# Editing a minibinder against a DUF222 protein

The target is a DUF222 domain-containing protein from Catellatospora.

Target sequence: MYEPFTEEEWIILDDKLVELAEAMTSVLTRSDRLQRDGELGRRLGMVTSYDVLRRRCGWFVDLLAHASARAGADYPDLGRAVKMTRQGAKKRWPDLGRVREEGMDPNFVAAYREGMPQRFPARPLSS

Starting binder: MSDDEEAWDELDEAFDRVAERLYRAASQPSSTNWFEHFVEAFDGLRSDVIAVLQRLEERERRRR

The predicted pose of the binder on its target:
């Protein structure tokens, strides 16, 4: 199994992630978007912050899969990277054959951002 | 646009800057130090979030 970082590097990255989530929670609790105060509000803020990070990281995975395909990665490569089968990777990213053939699109980040279904922080849909 | 809407747009833009950095790094063939990219991404995001927090705090003081 491929490990991209040493254990010490993972500890450092985890600490950075916690620090980021705490900063995000400070923004959330001041904006009153959580609709709860005190320690409960702070705890819910941490839940929201990690959910935003999870959703954003999911988007980053999709973006990097596209970039990797343009650099020559195939479905077996991507499956190993996210611990799924080649068939699972093809189901998740069905268009990568076309992406590899088309080359780099300098506007890809902007186009992919426009298509992202979740923005920070989550807001109820307007009716 | 409300001040809260501007703050959330700035946070979204900070994440988009990380996405662009990571996309460029992933598009390079071989020499990427991913640990450094992730550290820099997390540090940069935290700094951007703190900047948003500071602006919200200033706006709250002015509204008082």
């Amino acid at each position: 199994m491929y490990e991209p970082f040493t254990e010490e590097e993972w500890i450092i990255l985890d600490d950075k992630l916690v620090e980021l989530a705490e900063a995000m929670t400070s923004v959330l609790t001041r904006s009153d978007r959580l609709q709860r105060d005190g320690e409960l509000g702070r705890r819910l803020g941490m839940v929201t912050s990690y959910d935003v990070l999870r959703r954003r990281c999911g988007w980053f995975v999709d973006l990097l899969a596209h970039a990797s395909a343009r650099a020559g990665a195939d479905y077996p490569d991507l499956g190993r990277a996210v611990k799924m089968t080649r068939q699972g990777a093809k189901k998740r990213w069905p268009d990568l054959g076309r992406v590899r053939e088309e080359g780099m699109d300098p506007n890809f980040v902007a186009a992919y951002r426009e298509g992202m279904p979740q923005r920070f922080p989550a807001r109820p849909l307007s009716s | 646009m409300s001040d809260d809407e501007e703050a959330w747009d700035e946070l979204d833009e900070a994440f988009d800057r990380v996405a662009e950095r990571l996309y460029r790094a992933a598009s390079q063939p071989s020499s990427t130090n991913w640990f450094e990219h992730f550290v820099e991404a997390f540090d940069g995001l935290r700094s951007d979030v703190i900047a948003v927090l500071q602006r919200l705090e200033e706006r709250e003081r002015r509204r008082r």

All structures here are computed models, and the binding outcomes are predictions drawn from them, not measurements.

## Candidate 1

Is predicted binding preserved, improved or reduced by the binder edits Phe15→Met and Phe35→Trp? Sharply reduced. Originally, binder Phe15 rests against target Leu53, Arg56 and Phe60, and binder Phe35 against target Phe5, Glu9, Ile12 and Leu13. Either replacement may fit poorly, but the candidate cannot be placed reliably enough to tell.

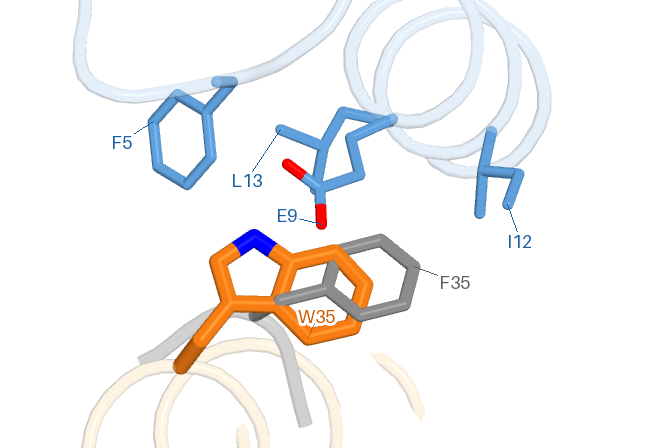
Binder Phe35→Trp, with the old side chain gray, the new one orange, and target Phe5, Glu9, Ile12 and Leu13 blue. These views use one predicted model apiece and draw its polar contacts as dashes; the description keeps to bonds found in a majority of the models.

## Candidate 2

Should Asp12→Ser with Phe35→His count as a predicted gain in binding? No, it is a heavy loss, leaving the binder's position uncertain. Serine cannot keep aspartate's salt bridge to target Arg56, and histidine is more polar than phenylalanine. Either could matter.

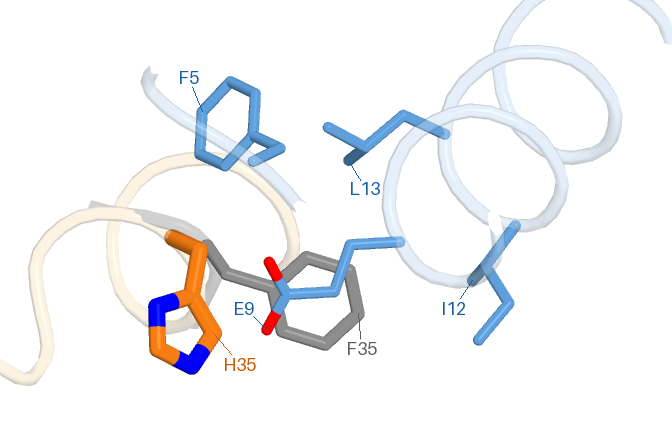
Binder Phe35→His, overlaid on the earlier pose, with target Phe5, Glu9, Ile12 and Leu13.

## Candidate 3

Is Ala19→Phe with Glu20→Asp expected to be beneficial, detrimental or neutral? Detrimental. The alanine touches target Trp59 and Phe60, and the glutamate reaches target Val109. Crowding or lost reach is plausible, though no dependable arrangement emerges.

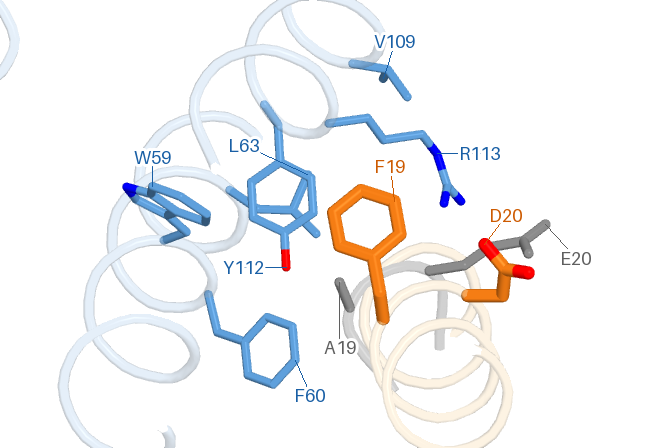
Binder Ala19→Phe and Glu20→Asp near target Trp59, Phe60 and Val109.

## Candidate 4

Which way does predicted affinity move with Leu11→Phe and Val18→Met? Downward. The original side chains meet target Phe120 and Phe60, respectively. Both replacements stay hydrophobic but grow, so bulk may be the trouble; their contacts are unresolved.

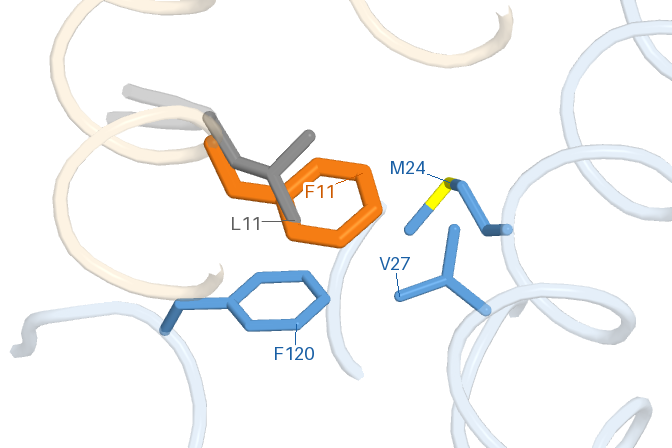
Binder Leu11→Phe beside target Met24, Val27 and Phe120.

## Candidate 5

Do Ser27→Asp and Leu45→Phe preserve, improve or reduce modelled binding? They reduce it greatly. The serine grazes target Ala67 and Ala71, while the leucine lies against target Leu20. Added charge or bulk may suit these nonpolar spots badly, but the new complex is too uncertain to say.

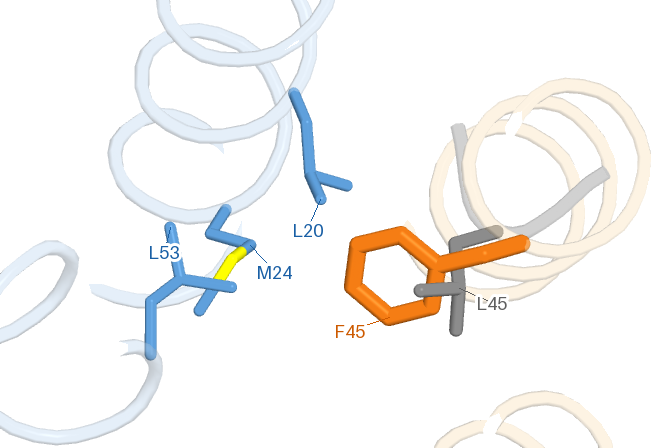
Binder Leu45→Phe, overlaid on the earlier pose, with target Leu20, Met24 and Leu53.

## Candidate 6

Do Phe42→Leu and Leu53→Lys bring a predicted gain in binding? Yes, and both enter the working design. Binder position 42 keeps target Lys16 but lets go of Leu13 and Leu17; binder position 53 keeps target Ser26 but releases Val27 and Arg30. These sparser contacts do not explain the gain.

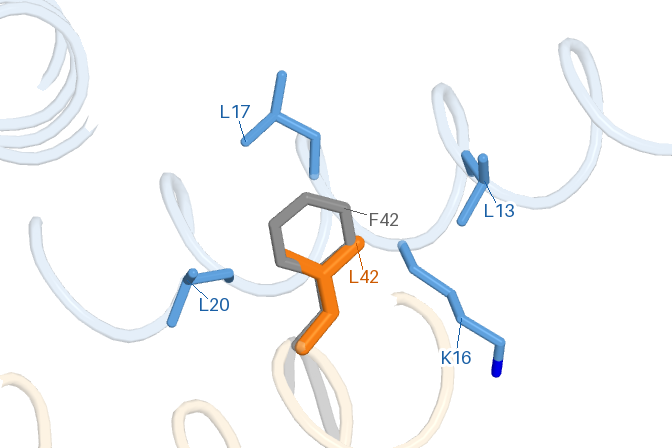
Binder Phe42→Leu beside target Leu13, Lys16, Leu17 and Leu20.

## Candidate 7

Are Glu6→Met and Ala7→Ile predicted to help, hurt or do neither? Together they help, and both are kept. Neither position holds a consistent target contact before or after. Binder Tyr23 picks up target Val109, so the effect may be indirect.

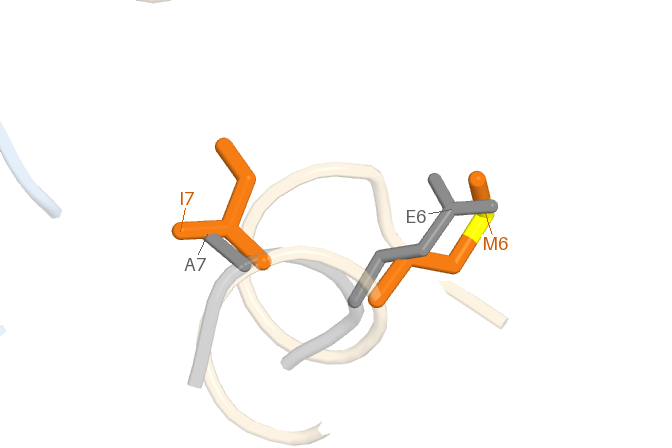
Binder Glu6→Met and Ala7→Ile, with no target residue close enough to draw.

## Candidate 8

Where does computed affinity go with Trp34→Pro and Val52→Asn? It stays about level, and neither edit is kept. Proline, like the tryptophan, only brushes target Phe5, while asparagine loosens valine's contact with target Val27. Both positions may be peripheral.

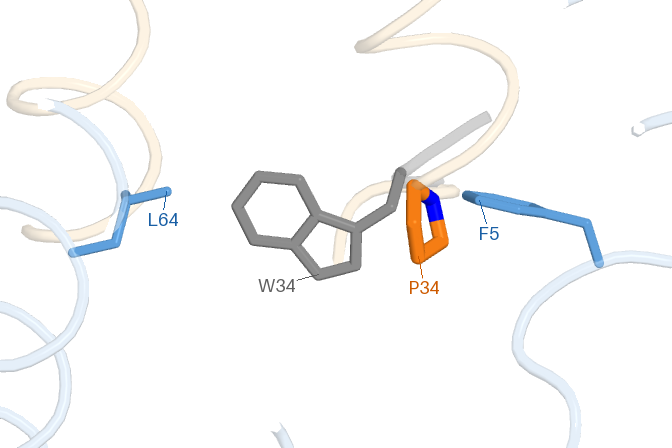
Binder Trp34→Pro near target Phe5 and Leu64.

## Candidate 9

Is predicted binding preserved, improved or reduced after Tyr23→Leu and Val39→Met? Greatly reduced. The tyrosine spans target Leu63, Ala67, Phe108 and Val109 and hydrogen-bonds to target Arg70; leucine retains only Leu63. Methionine touches target Leu13 as well as Lys16. The lost tyrosine contacts are a plausible cause, though not an isolated one.

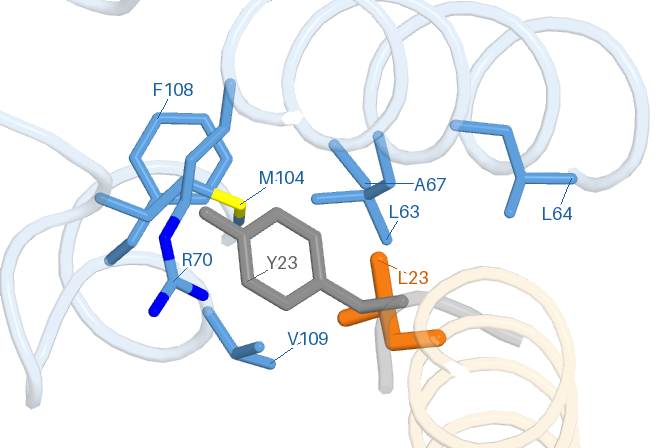
Binder Tyr23→Leu among target Leu63, Ala67, Arg70, Phe108 and Val109.

## Candidate 10

Is Tyr23→Ile with Val49→Tyr expected to gain binding? No, it is roughly neutral, and the working design stands. Isoleucine holds target Leu63 and Val109, while the new tyrosine adds target Val27 to Ala23 and Met24. One edit may offset the other, but in this pairing binder position 23 manages without a ring.

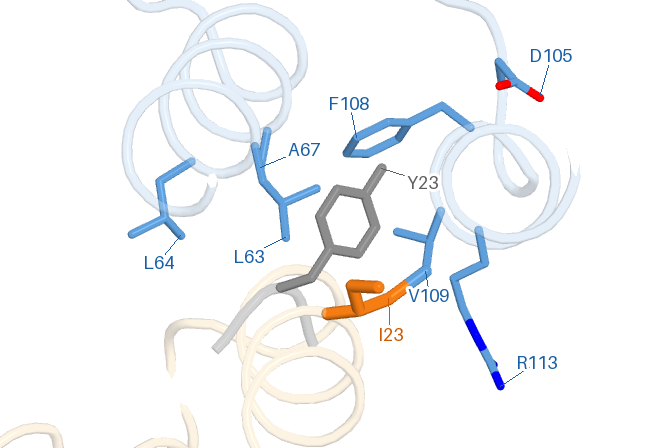
Binder Tyr23→Ile near target Leu63, Ala67, Phe108 and Val109.

## Candidate 11

Which word fits the prediction for Asp12→Glu with Glu57→Arg: beneficial, detrimental or neutral? Neutral, so neither is adopted. Binder position 12 loses salt bridges to target Arg56 and Arg119, and binder Arg57 puts positive charge beside target Arg30, formerly a bridging partner. These charge pairs apparently contribute little overall.

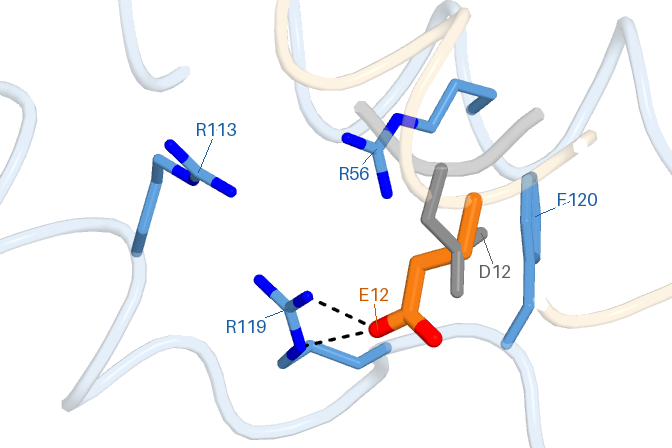
Binder Asp12→Glu near target Arg56, Arg113 and Arg119.

## Candidate 12

In which direction do Glu20→Val and Ser27→Thr move predicted affinity? Upward, and both join the working design. Valine gives up glutamate's contact with target Val109, while threonine settles against target Ala67, which serine only skims. Its extra methyl group may help, although the edits are not tested separately.

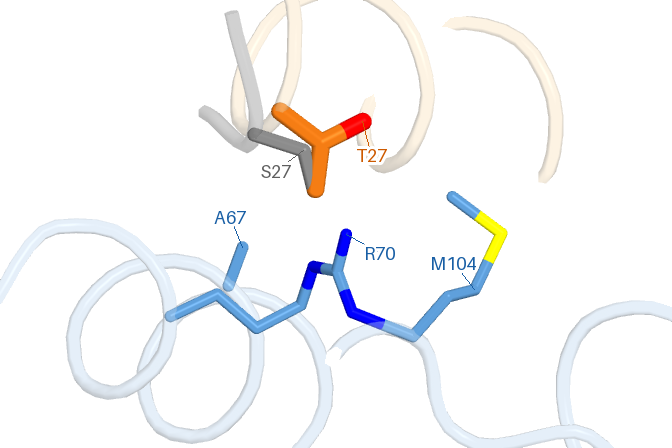
Binder Ser27→Thr beside target Ala67, Arg70 and Met104.

## Candidate 13

Does modelled binding hold, improve or fall with Asp12→Gln and Phe35→Lys? It falls steeply. Glutamine drops the salt bridge to target Arg56. Lysine bridges to target Glu9 and hydrogen-bonds to target Pro4's backbone, but abandons target Ile12 and Leu13. Since candidate 11 tolerates losing the Arg56 bridge, the missing hydrophobic contact seems the likelier cause.

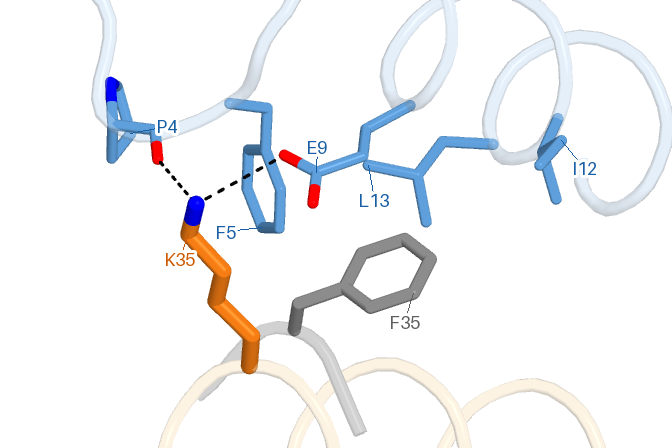
Binder Phe35→Lys with target Pro4, Phe5, Glu9, Ile12 and Leu13.

## Candidate 14

Should Ala19→Trp with Tyr23→Asp be considered a predicted gain in binding? No, it loses badly. Tryptophan reaches beyond target Phe60 to neighbors including Trp59 and Tyr112, yet aspartate loses target Ala67 and Met104 and brings charge against target Leu63. That mismatch, or crowding by tryptophan, could outweigh the added contacts.

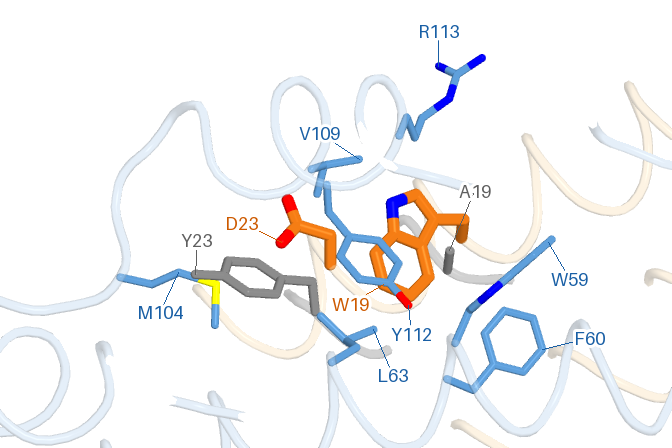
Binder Ala19→Trp and Tyr23→Asp near target Trp59, Phe60, Leu63 and Met104.

## Candidate 15

Is the computed effect of Asp16→Glu and Val20→Ala helpful, harmful or neutral? About neutral, and neither is carried forward. Glutamate trades the salt bridge with target Arg56 for contact with target Tyr112 and a hydrogen bond to target Gly115's backbone. Neither valine nor alanine engages the target consistently.

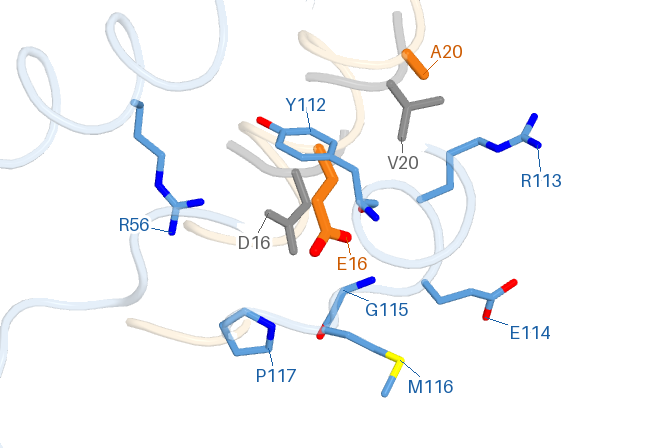
Binder Asp16→Glu and Val20→Ala with target Arg56, Tyr112 and Gly115.

## Candidate 16

Which way does expected affinity shift with Phe15→Leu and Asp16→Glu? Far downward. The phenylalanine nestles among target Met24, Val52, Leu53, Arg56 and Phe60; leucine reaches only Arg56. Glutamate, here bridging to target Arg113, is tolerated in candidate 15, which points to the lost ring.

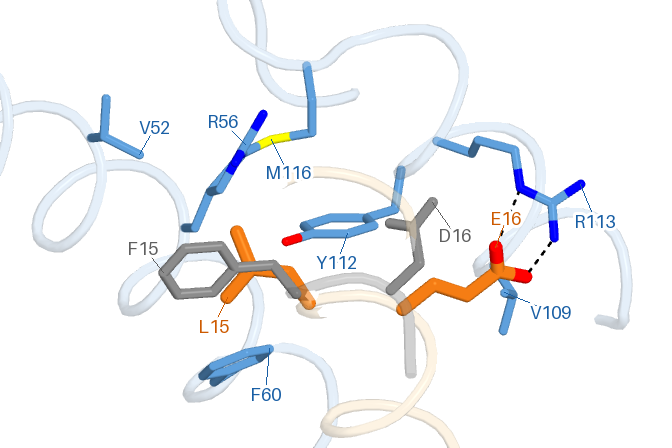
Binder Phe15→Leu and Asp16→Glu near target Val52, Arg56, Phe60 and Arg113.

## Candidate 17

Is predicted binding maintained, strengthened or weakened by Asp16→Pro and Tyr23→Ala? Greatly weakened. Proline exchanges the bridge to target Arg56 for contacts with target Trp59, Val109 and Arg113, but may distort the binder's first helix. Alanine keeps target Leu63 while losing Ala67 and Met104. Both edits could contribute.

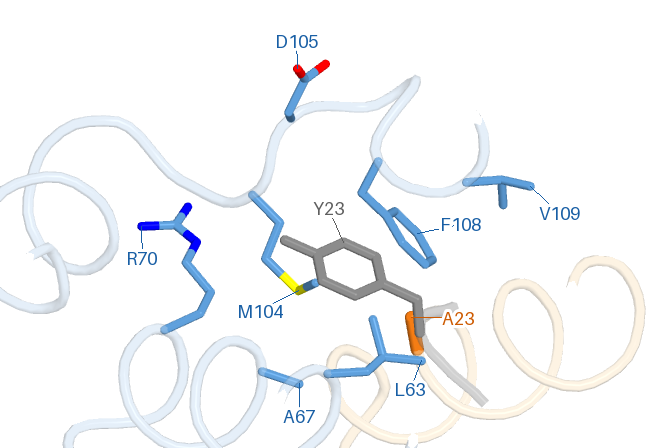
Binder Tyr23→Ala beside target Leu63, Ala67 and Met104.

## Candidate 18

Does Tyr23→Lys with Val49→Tyr gain binding in the model? No, it loses binding. Lysine retains target Leu63 and Met104 but not Ala67, and the new tyrosine adds target Phe120. Val49→Tyr also appears in the neutral candidate 10, so charge on a nonpolar patch is the stronger suspect.

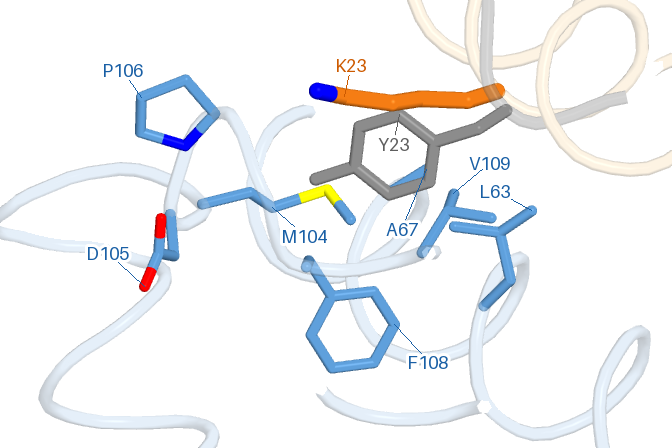
Binder Tyr23→Lys near target Leu63, Ala67 and Met104.

## Candidate 19

Are Arg46→Tyr and Glu57→Gln predicted to be beneficial, detrimental or neutral? Essentially neutral, leaving the working design unchanged. Tyrosine keeps target Glu19 and swaps target Leu20 for Ala23. Glutamine gives up the salt bridge to target Arg30, which again looks dispensable.

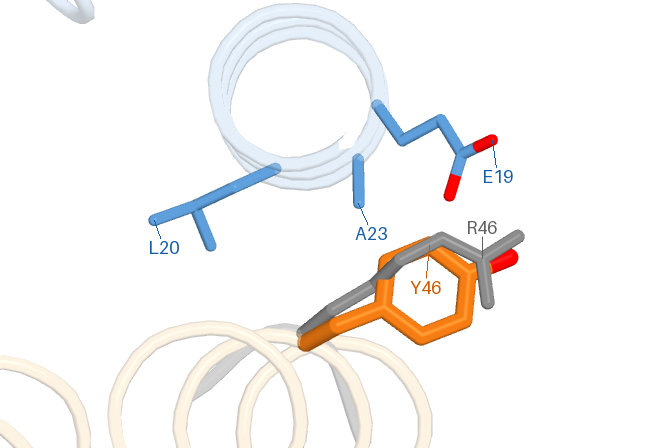
Binder Arg46→Tyr beside target Glu19, Leu20 and Ala23.

## What this target wants

The best design carries Glu6→Met, Ala7→Ile, Glu20→Val, Ser27→Thr, Phe42→Leu and Leu53→Lys. It is predicted to bind far better than the start, with a confidently modelled interface.

Final binder: MSDDEMIWDELDEAFDRVAVRLYRAATQPSSTNWFEHFVEALDGLRSDVIAVKQRLEERERRRR

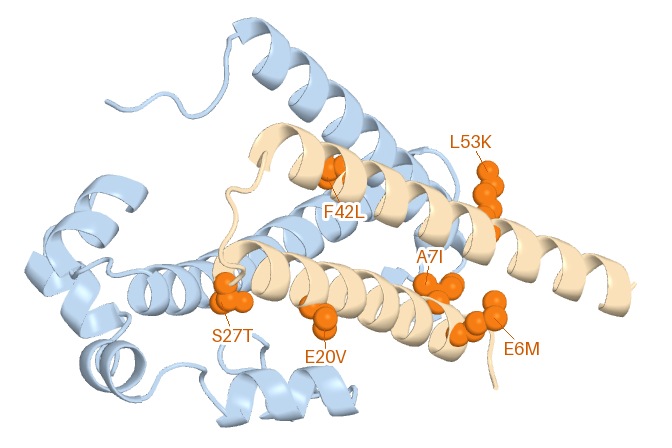
The final complex, with the target pale blue, the binder pale orange and side chains that differ from the start as orange spheres.

The predictions favor two helices anchored by hydrophobic side chains. Binder Phe15 fills the patch around target Met24, Leu53 and Phe60, and binder Phe35 covers target Phe5, Ile12 and Leu13. Every candidate replacing either fares far worse, though always alongside another edit. Binder Tyr23 suits target Leu63, Ala67 and Met104; among its replacements, only isoleucine paired with Val49→Tyr holds level.

Salt bridges from binder positions 12, 16 and 57 look negotiable. The models favor keeping the two phenylalanines and the tyrosine, avoiding charge at binder positions 23 and 35, and treating extra bulk at binder position 19 with caution.